Student: The target is a DUF3795 domain-containing protein from a Candidatus Bathyarchaeota archaeon.

Target sequence: MQVPGACGIICSECEAFKATKANDTEKLAELAKSWGNTENPLTAEDMRCNGCMSEIVFKNALNCGVRGCAKEHKVSHCGECSEFACQKLNDLWKGYKLNPSDMMKNLDKAQ

Starting nanobody, numbered sequentially along the chain: QVQLQESGGGLVQAGGSLRLSCAASGSTYGFLYFDWDRQAPGKQRELVATINMFGRTRYADSVKGRFTISRDNAKNTVYLQMNSLKPEDTAVYYCNAGSGDDYDDYEEYWGQGTQVTVSS

Predicted starting complex, target first:
């Protein structure tokens, strides 16, 4: 079953999500090296994620404005928001170089 | 201060391969994305490939299936493997990166470019 994150990334397809569910600490450490860098290293524990909208999330997701807004509005993802495709969401897609059409499809907003 | 340095360009015959490298340094923050862009003489710069911090990749249609972007975070280096090169791939290739705290609080950095020339 697909588990969309707030912004349209499919959390259930994410390597960190899958490694967390499998409790694969070696894979989590490998991902930490891949997602971090020598100037801003990550640990295996930083990578643990039960989905963007859950309470155990990848370290950087704790400060994600779209995730925070979705939780404040008590929606499962931005596709359930009456202000859907707000500026905050579009800024996230642009900043992370995500394809808006793919994200809209994942949020059940395909045209 | 973030610095990006490309290498690996050169002259290659059509059908050949090249691997470009972009070494990044000087950032105290993670990189949200790395892009390879290219600019041919008399044309506008175009996006060739991108890889974001989540590992998701995107490619221009003209290079899809022939080019592969990848990242080695231990070396803070991004690569562009270019296979089945065509004369129309001739351009200056630029590394571009976004570095900052968040998708709405980052700065964009550019390398100086590396020339790729594909002869027929």
């Amino acid at each position: 079953m697909q588990v969309p994150g707030a912004c349209g990334i499919i959390c259930s397809e994410c390597e960190a999500f899958k490694a967390t569910k499998a409790n694969d600490t070696e894979k989590l450490a490998e991902l930490a090296k891949s997602w971090g860098n020598t100037e801003n290293p990550l640990t295996a524990e930083d990578m643990r994620c039960n989905g963007c909208m859950s309470e155990i999330v990848f370290k950087n997701a704790l400060n994600c404005g779209v995730r925070g807004c979705a939780k404040e509005h008590k929606v499962s993802h931005c596709g359930e928001c009456s202000e859907f495709a707000c500026q905050k969401l579009n800024d996230l897609w642009k900043g992370y170089k995500l394809n808006p059409s793919d994200m809209m499809k994942n949020l059940d907003k395909a045209q | 201060q973030v610095q990006l340095q490309e290498s690996g360009g050169g002259l290659v015959q059509a059908g050949g391969s090249l691997r470009l490298s972009c070494a990044a340094s000087g950032s105290t923050y993670g990189f949200l994305y790395f892009d390879w862009d290219r600019q041919a003489p008399g044309k506008q710069r175009e996006l060739v490939a991108t890889i974001n911090m989540f590992g998701r990749t995107r490619y221009a249609d003209s290079v899809k299936g022939r080019f592969t972007i990848s990242r080695d975070n231990a070396k803070n280096t991004v690569y562009l493997q270019m296979n089945s090169l065509k004369p129309e791939d001739t351009a200056v290739y630029y590394c571009n990166a976004g570095s900052g705290d968040d998708y709405d609080d980052y700065e964009e950095y550019w390398g100086q470019g590396t020339q790729v020339t594909v002869s027929s």

Every structure and every effect on binding here is a computational judgment of a modelled interface, not a measurement.

How does predicted affinity change when the binder takes F54Y and Y103R?

Tutor: It falls sharply. The binder's F54, in CDR2, rests against target I9, W35 and Y96, while its Y103, in CDR3, lies against target D91, L92, G95 and Y96. The variant cannot be placed reliably, so its contacts are unknown. Adding a hydroxyl and a charge to largely nonpolar contacts may be costly, but either mutation could be responsible.

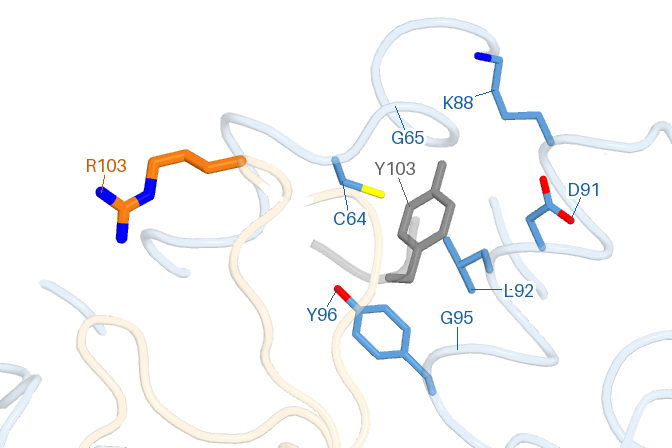
Binder Y103R, laid onto the earlier pose near target D91, L92, G95 and Y96, with the old side chain gray, the new one orange and target residues blue. Each close-up shows one of several predicted models, with close polar atoms joined by dashes; the text follows the consensus of the predictions, so the two can differ.

Student: Is the D102E variant expected to bind more strongly than the incumbent, our best design so far?

Tutor: No, it is predicted to be weaker, and its position on the target is uncertain. Binder D102, in CDR3, only grazes target N63 and Y96. Glutamate keeps the charge and adds a carbon, so length may matter, though such faint contacts explain little.

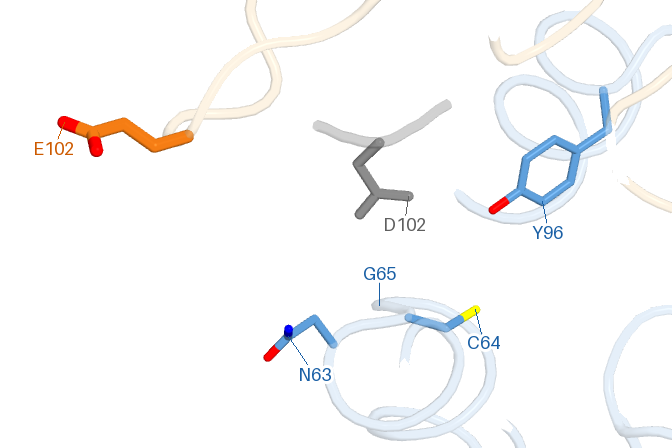
Binder D102E, laid onto the earlier pose near target N63, C64, G65 and Y96.

Student: If a variant with L32V and F54M were made, would it lose grip?

Tutor: Yes, its predicted grip loosens greatly, and no dependable pose emerges. Binder L32, in CDR1, leans on target Y96, as F54 does. Both replacements are hydrophobic, but valine is shorter and methionine has no flat ring, so shape may count as well as greasiness. Their effects cannot be separated.

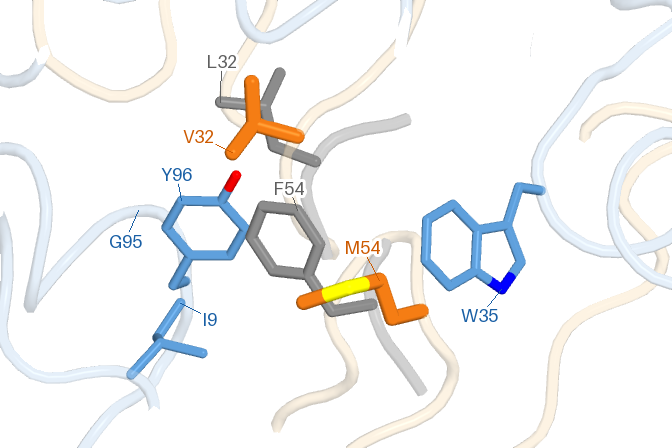
Binder F54M and L32V beside target I9, W35, G95 and Y96.

Student: How would F54P change the binder's engagement with the target?

Tutor: It greatly weakens modelled engagement, leaving the pose unresolved. This lone mutation shows that binder position 54 matters in its own right. Proline probably cannot cover target I9, W35 and Y96 as phenylalanine does, and it may also distort CDR2.

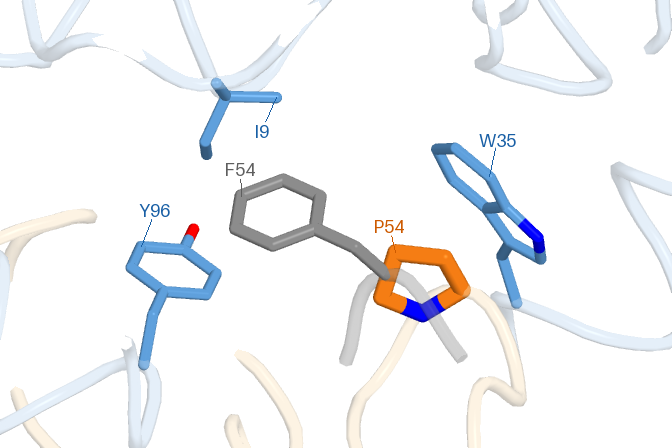
Binder F54P beside target I9, W35 and Y96.

Student: Could L32S with Y106T weaken the interaction?

Tutor: Yes, the prediction is weaker, with no trustworthy placement. Binder L32 sits against target Y96, and binder Y106, in CDR3, covers target G95. Glycine leaves a helix surface open for a ring to lie on. Small polar replacements plausibly cover less at both sites, though neither can be singled out.

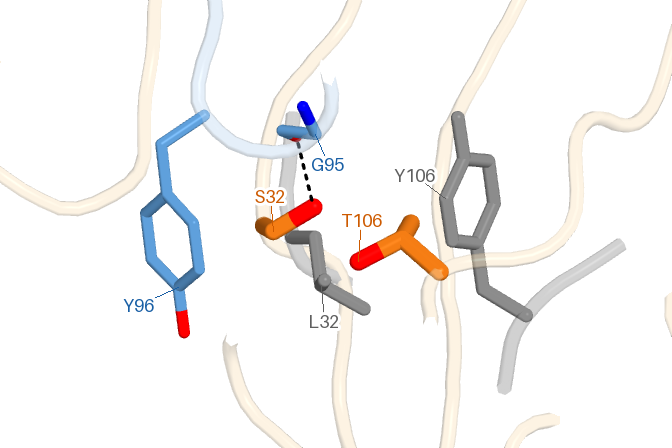
Binder L32S and Y106T near target G95 and Y96.

Student: Describe the change in predicted affinity from S27K.

Tutor: It holds about steady, so the incumbent stays. Binder S27, in CDR1, just brushes target E39. Lysine could in principle pair with that acid, but it makes no lasting contact with the target. A nearby opposite charge does not guarantee a salt bridge.

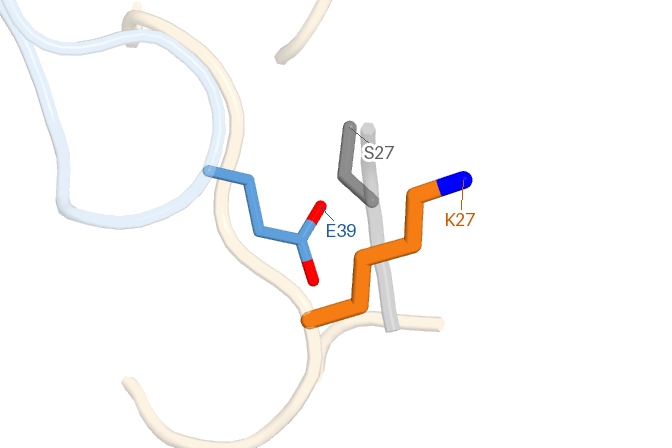
Binder S27K near target E39.

Student: Is a variant with G26P and Y106R a stronger binder in the model?

Tutor: No, it is predicted to be weaker and has no clear pose. Binder G26, in CDR1, has only a glancing contact with target E39, but proline would restrict its backbone. Arginine replaces the ring over target G95 with a flexible, charged chain. Either could account for the loss.

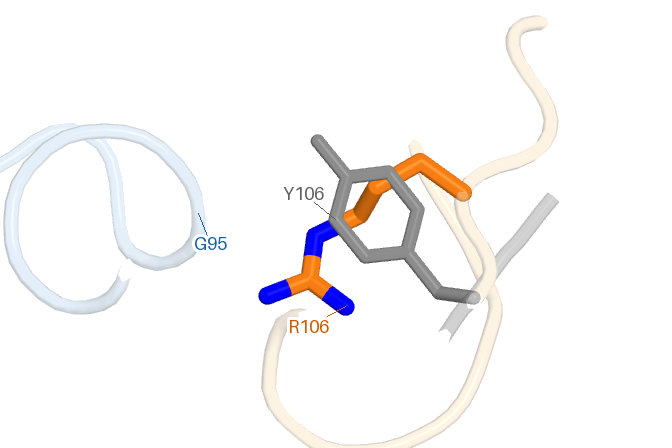
Binder Y106R near target G95.

Student: Would a variant with G26W and L32Q lose its hold on the target?

Tutor: Yes, its hold is expected to loosen, and where it sits is unclear. Tryptophan adds bulk where binder G26 skims target E39, while glutamine puts a polar group where binder L32 meets target Y96. Both are plausible costs, and this pairing cannot tell them apart.

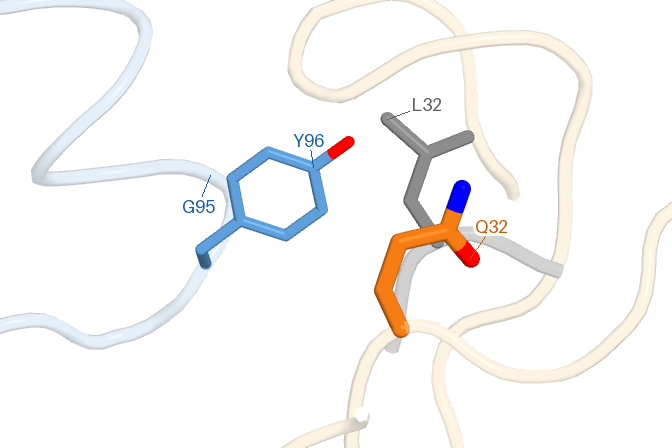
Binder L32Q near target G95 and Y96.

Student: What would Y33K do to engagement?

Tutor: It weakens predicted engagement severely, with no reliable pose. Binder Y33, in CDR1, lies against target K97, which also forms a salt bridge with binder D35. An aromatic ring suits the long lysine side chain. Replacing it with another lysine probably removes that support and brings like charges together.

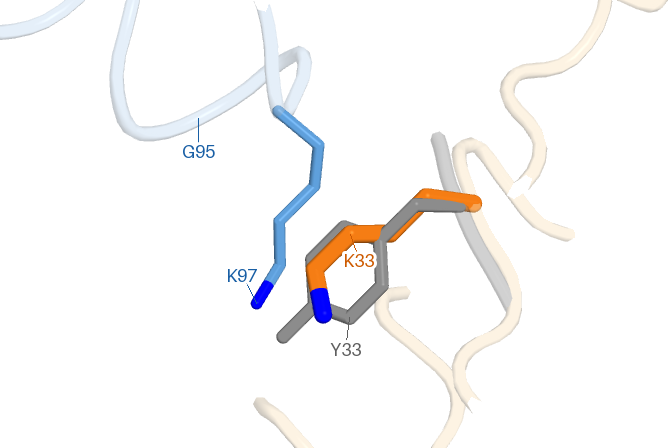
Binder Y33K, laid onto the earlier pose near target G95 and K97.

Student: Could M53L with F54L weaken the interaction?

Tutor: Yes, the model has it far weaker and cannot settle on a placement. In CDR2, binder M53 nestles against target F58 and Y96, next to F54 on the patch around target W35. Branched leucines may fit this aromatic surface less well than a flexible methionine and a flat ring, though the blame cannot be divided.

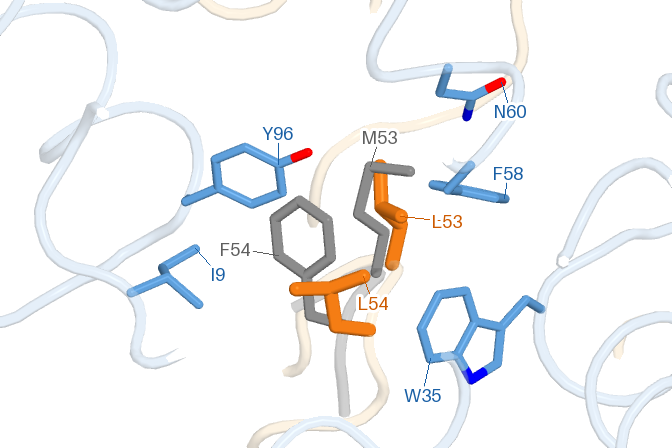
Binder F54L and M53L beside target I9, W35, F58, N60 and Y96.

Student: What happens to predicted affinity with Y29K?

Tutor: It rises, and this variant becomes the incumbent. Binder Y29, in CDR1, hardly reaches target N37 and N40, whereas K29 forms a salt bridge with target E39. Binder T28 also gains a hydrogen bond with E39, backbone to backbone. These gains apparently outweigh binder F54 losing target I9 and binder D101 coming close to the like-charged E39. Position 29 seems better placed than 27 to reach this acid.

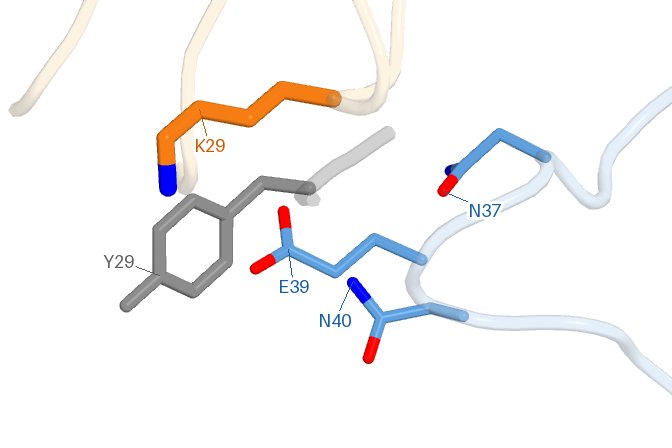
Binder Y29K beside target N37, E39 and N40.

Student: Is adding N52L and Y103W expected to beat that incumbent?

Tutor: No, predicted binding is much weaker, and the pose is uncertain. Binder N52, in CDR2, hydrogen-bonds to the backbone of target Y96, which a leucine side chain cannot do. Tryptophan may also be too bulky where binder Y103 meets target D91, L92, G95 and Y96. Either change might be enough.

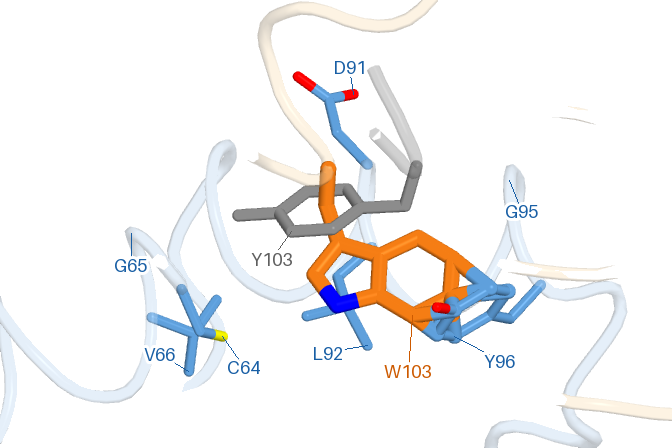
Binder Y103W near target D91, L92, G95 and Y96.

Student: If G30T and Y103P were added, would the binder lose grip?

Tutor: No, its predicted grip tightens, and both mutations are carried forward. Binder G30, in CDR1, merely grazes target N37, while T30 hydrogen-bonds to target N60. Binder P103 keeps target L92 and Y96, gives up D91 and G95, and adds C64, so a compact nonpolar ring appears to fit here.

The pose shifts too. Binder G26 gains a backbone hydrogen bond to target E39, binder L32 reaches target G95, and binder M53 reaches target W35. Binder T28 loses its bond to E39, binder R58 leaves target N99, and binder D101 is no longer near E39, which may ease repulsion. Neither mutation can take the credit alone.

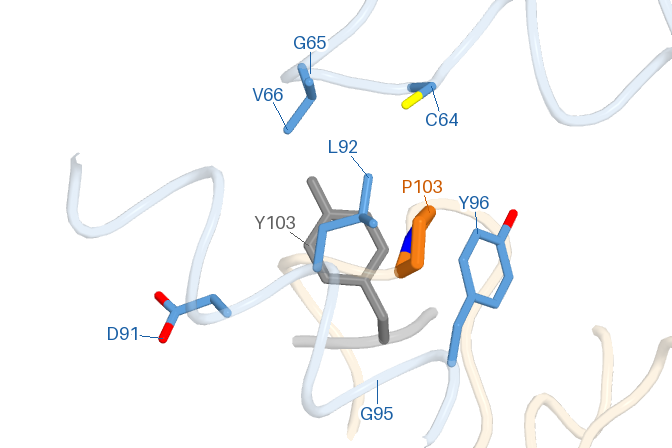
Binder Y103P near target C64, D91, L92, G95 and Y96.

Student: How would D35T with Y106M change engagement?

Tutor: It weakens engagement in the model. Binder D35, in CDR1, forms a salt bridge with target K97, which neutral T35 scarcely touches. Binder Y106 now lies on target K94 and G95, but M106 only skims G95. As the pose moves, binder T30 trades target N60 for hydrogen bonds to N37 and the W35 backbone, and binder T28 settles against target E39. Binder G26 loses its bond to E39, and binder L32 leaves G95. The new contacts apparently cannot offset the combined losses.

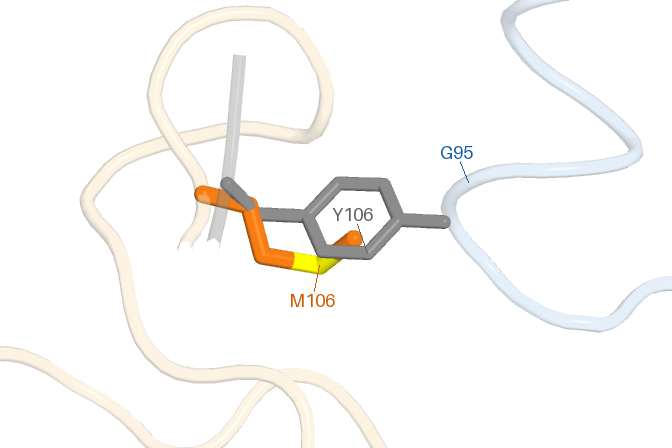
Binder Y106M near target G95, with the old binder laid onto the new pose.

Student: Could Y106G by itself weaken the interaction?

Tutor: Yes, it likely does, according to the prediction. Glycine keeps no steady contact where the binder's tyrosine covers target K94 and G95. Elsewhere, binder L32 leaves G95, binder G26 loses its hydrogen bond to target E39, and framework N73 loses one to the backbone of target S34. The ring may therefore help steady the wider interface.

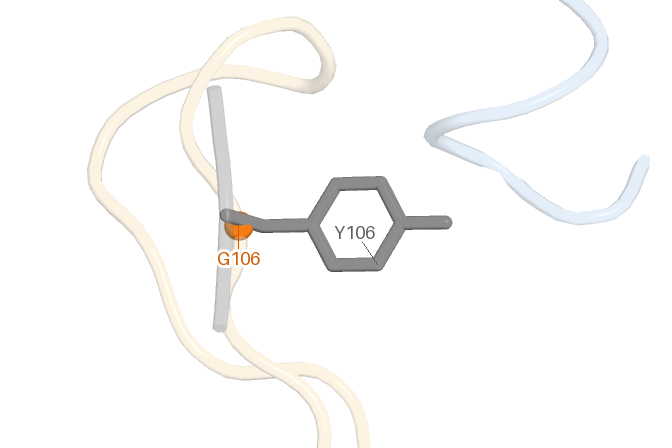
Binder Y106G, with the old binder laid onto the new pose and no target residue close enough to draw.

Student: Describe the change in predicted affinity from F31Y with D105E.

Tutor: It rises, and both mutations join the incumbent. Binder F31, in CDR1, only brushes target N37, whereas Y31 sits against it. A hydroxyl-bearing ring may suit that polar loop. Binder position 105, in CDR3, has no steady target contact with either acid. The contacts point toward Y31, but an indirect effect of E105 remains possible.

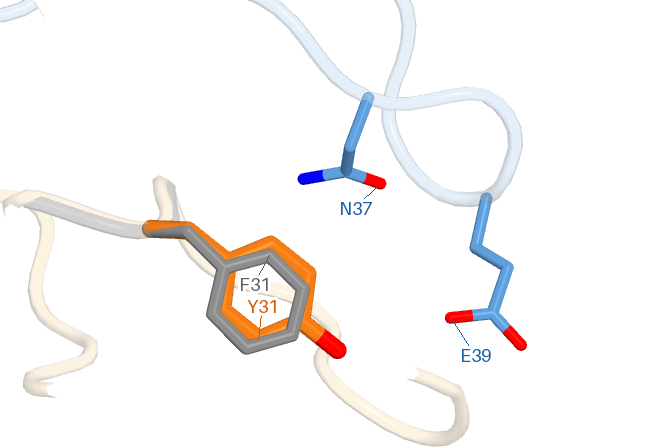
Binder F31Y near target N37 and E39.

Student: Is the D102S variant predicted to be stronger than the incumbent?

Tutor: No, it is predicted to be weaker. Binder D102 now sits against target N63 and C64 and hydrogen-bonds to the G65 backbone. S102 keeps only N63, touching it and bonding to its backbone. Binder D104 takes over the G65 bond, but binder T30 loses target N60, binder L32 loses target G95, and binder P103 loses target C64. Since glutamate also fares worse here, aspartate's combination of reach and charge seems to matter.

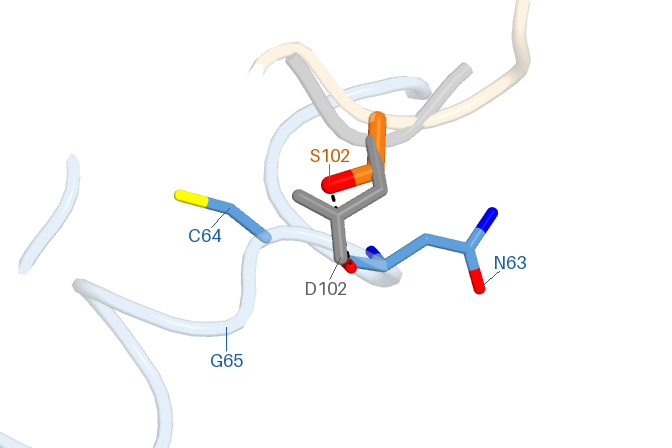
Binder D102S beside target N63, C64 and G65.

Student: Which design comes out best overall?

Tutor: The one carrying Y29K, G30T, Y103P, F31Y and D105E. It is predicted to bind far better than the start, with moderate confidence in its modelled interface.

Final sequence: QVQLQESGGGLVQAGGSLRLSCAASGSTKTYLYFDWDRQAPGKQRELVATINMFGRTRYADSVKGRFTISRDNAKNTVYLQMNSLKPEDTAVYYCNAGSGDDPDEYEEYWGQGTQVTVSS

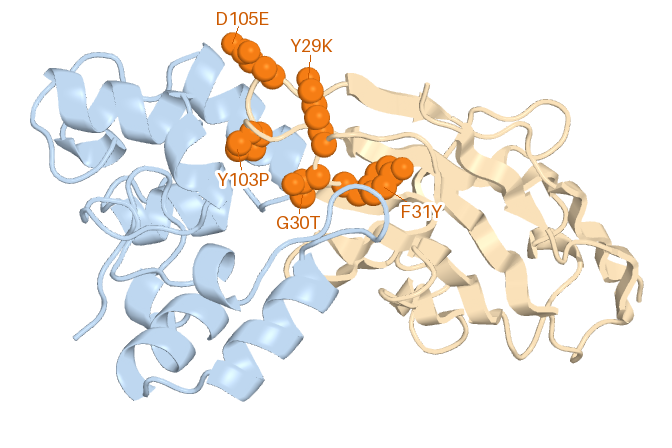
The whole final complex, with the target pale blue, the binder pale orange and side chains that differ from the start as orange spheres.

Student: What does this target want from a binder?

Tutor: The predictions favor close nonpolar cover of target Y96 and nearby W35, F58 and L92, supplied by binder L32, M53, F54 and P103. They favor aromatic rings at binder 33 and 106, against target G95 and the lysines K97 and K94. Polar partners surround this core: binder D35 pairs with target K97, binder D104 with target K88, and binder N52 and D102 bond to the backbones of target Y96 and G65.

The gains come with changes at binder 29 to 31, where lysine, threonine and tyrosine sit near the target's polar E39, N60 and N37. The K29 salt bridge, however, is not among the final model's contacts.

The predictions argue against lysine at binder 33, proline at 54, glycine at 106, and glutamate or serine at 102. Every other replacement tried at 32, 35, 52, 53, 54 and 106 also fares worse, as do arginine and tryptophan at 103, but only in paired mutations, so those warnings are less certain.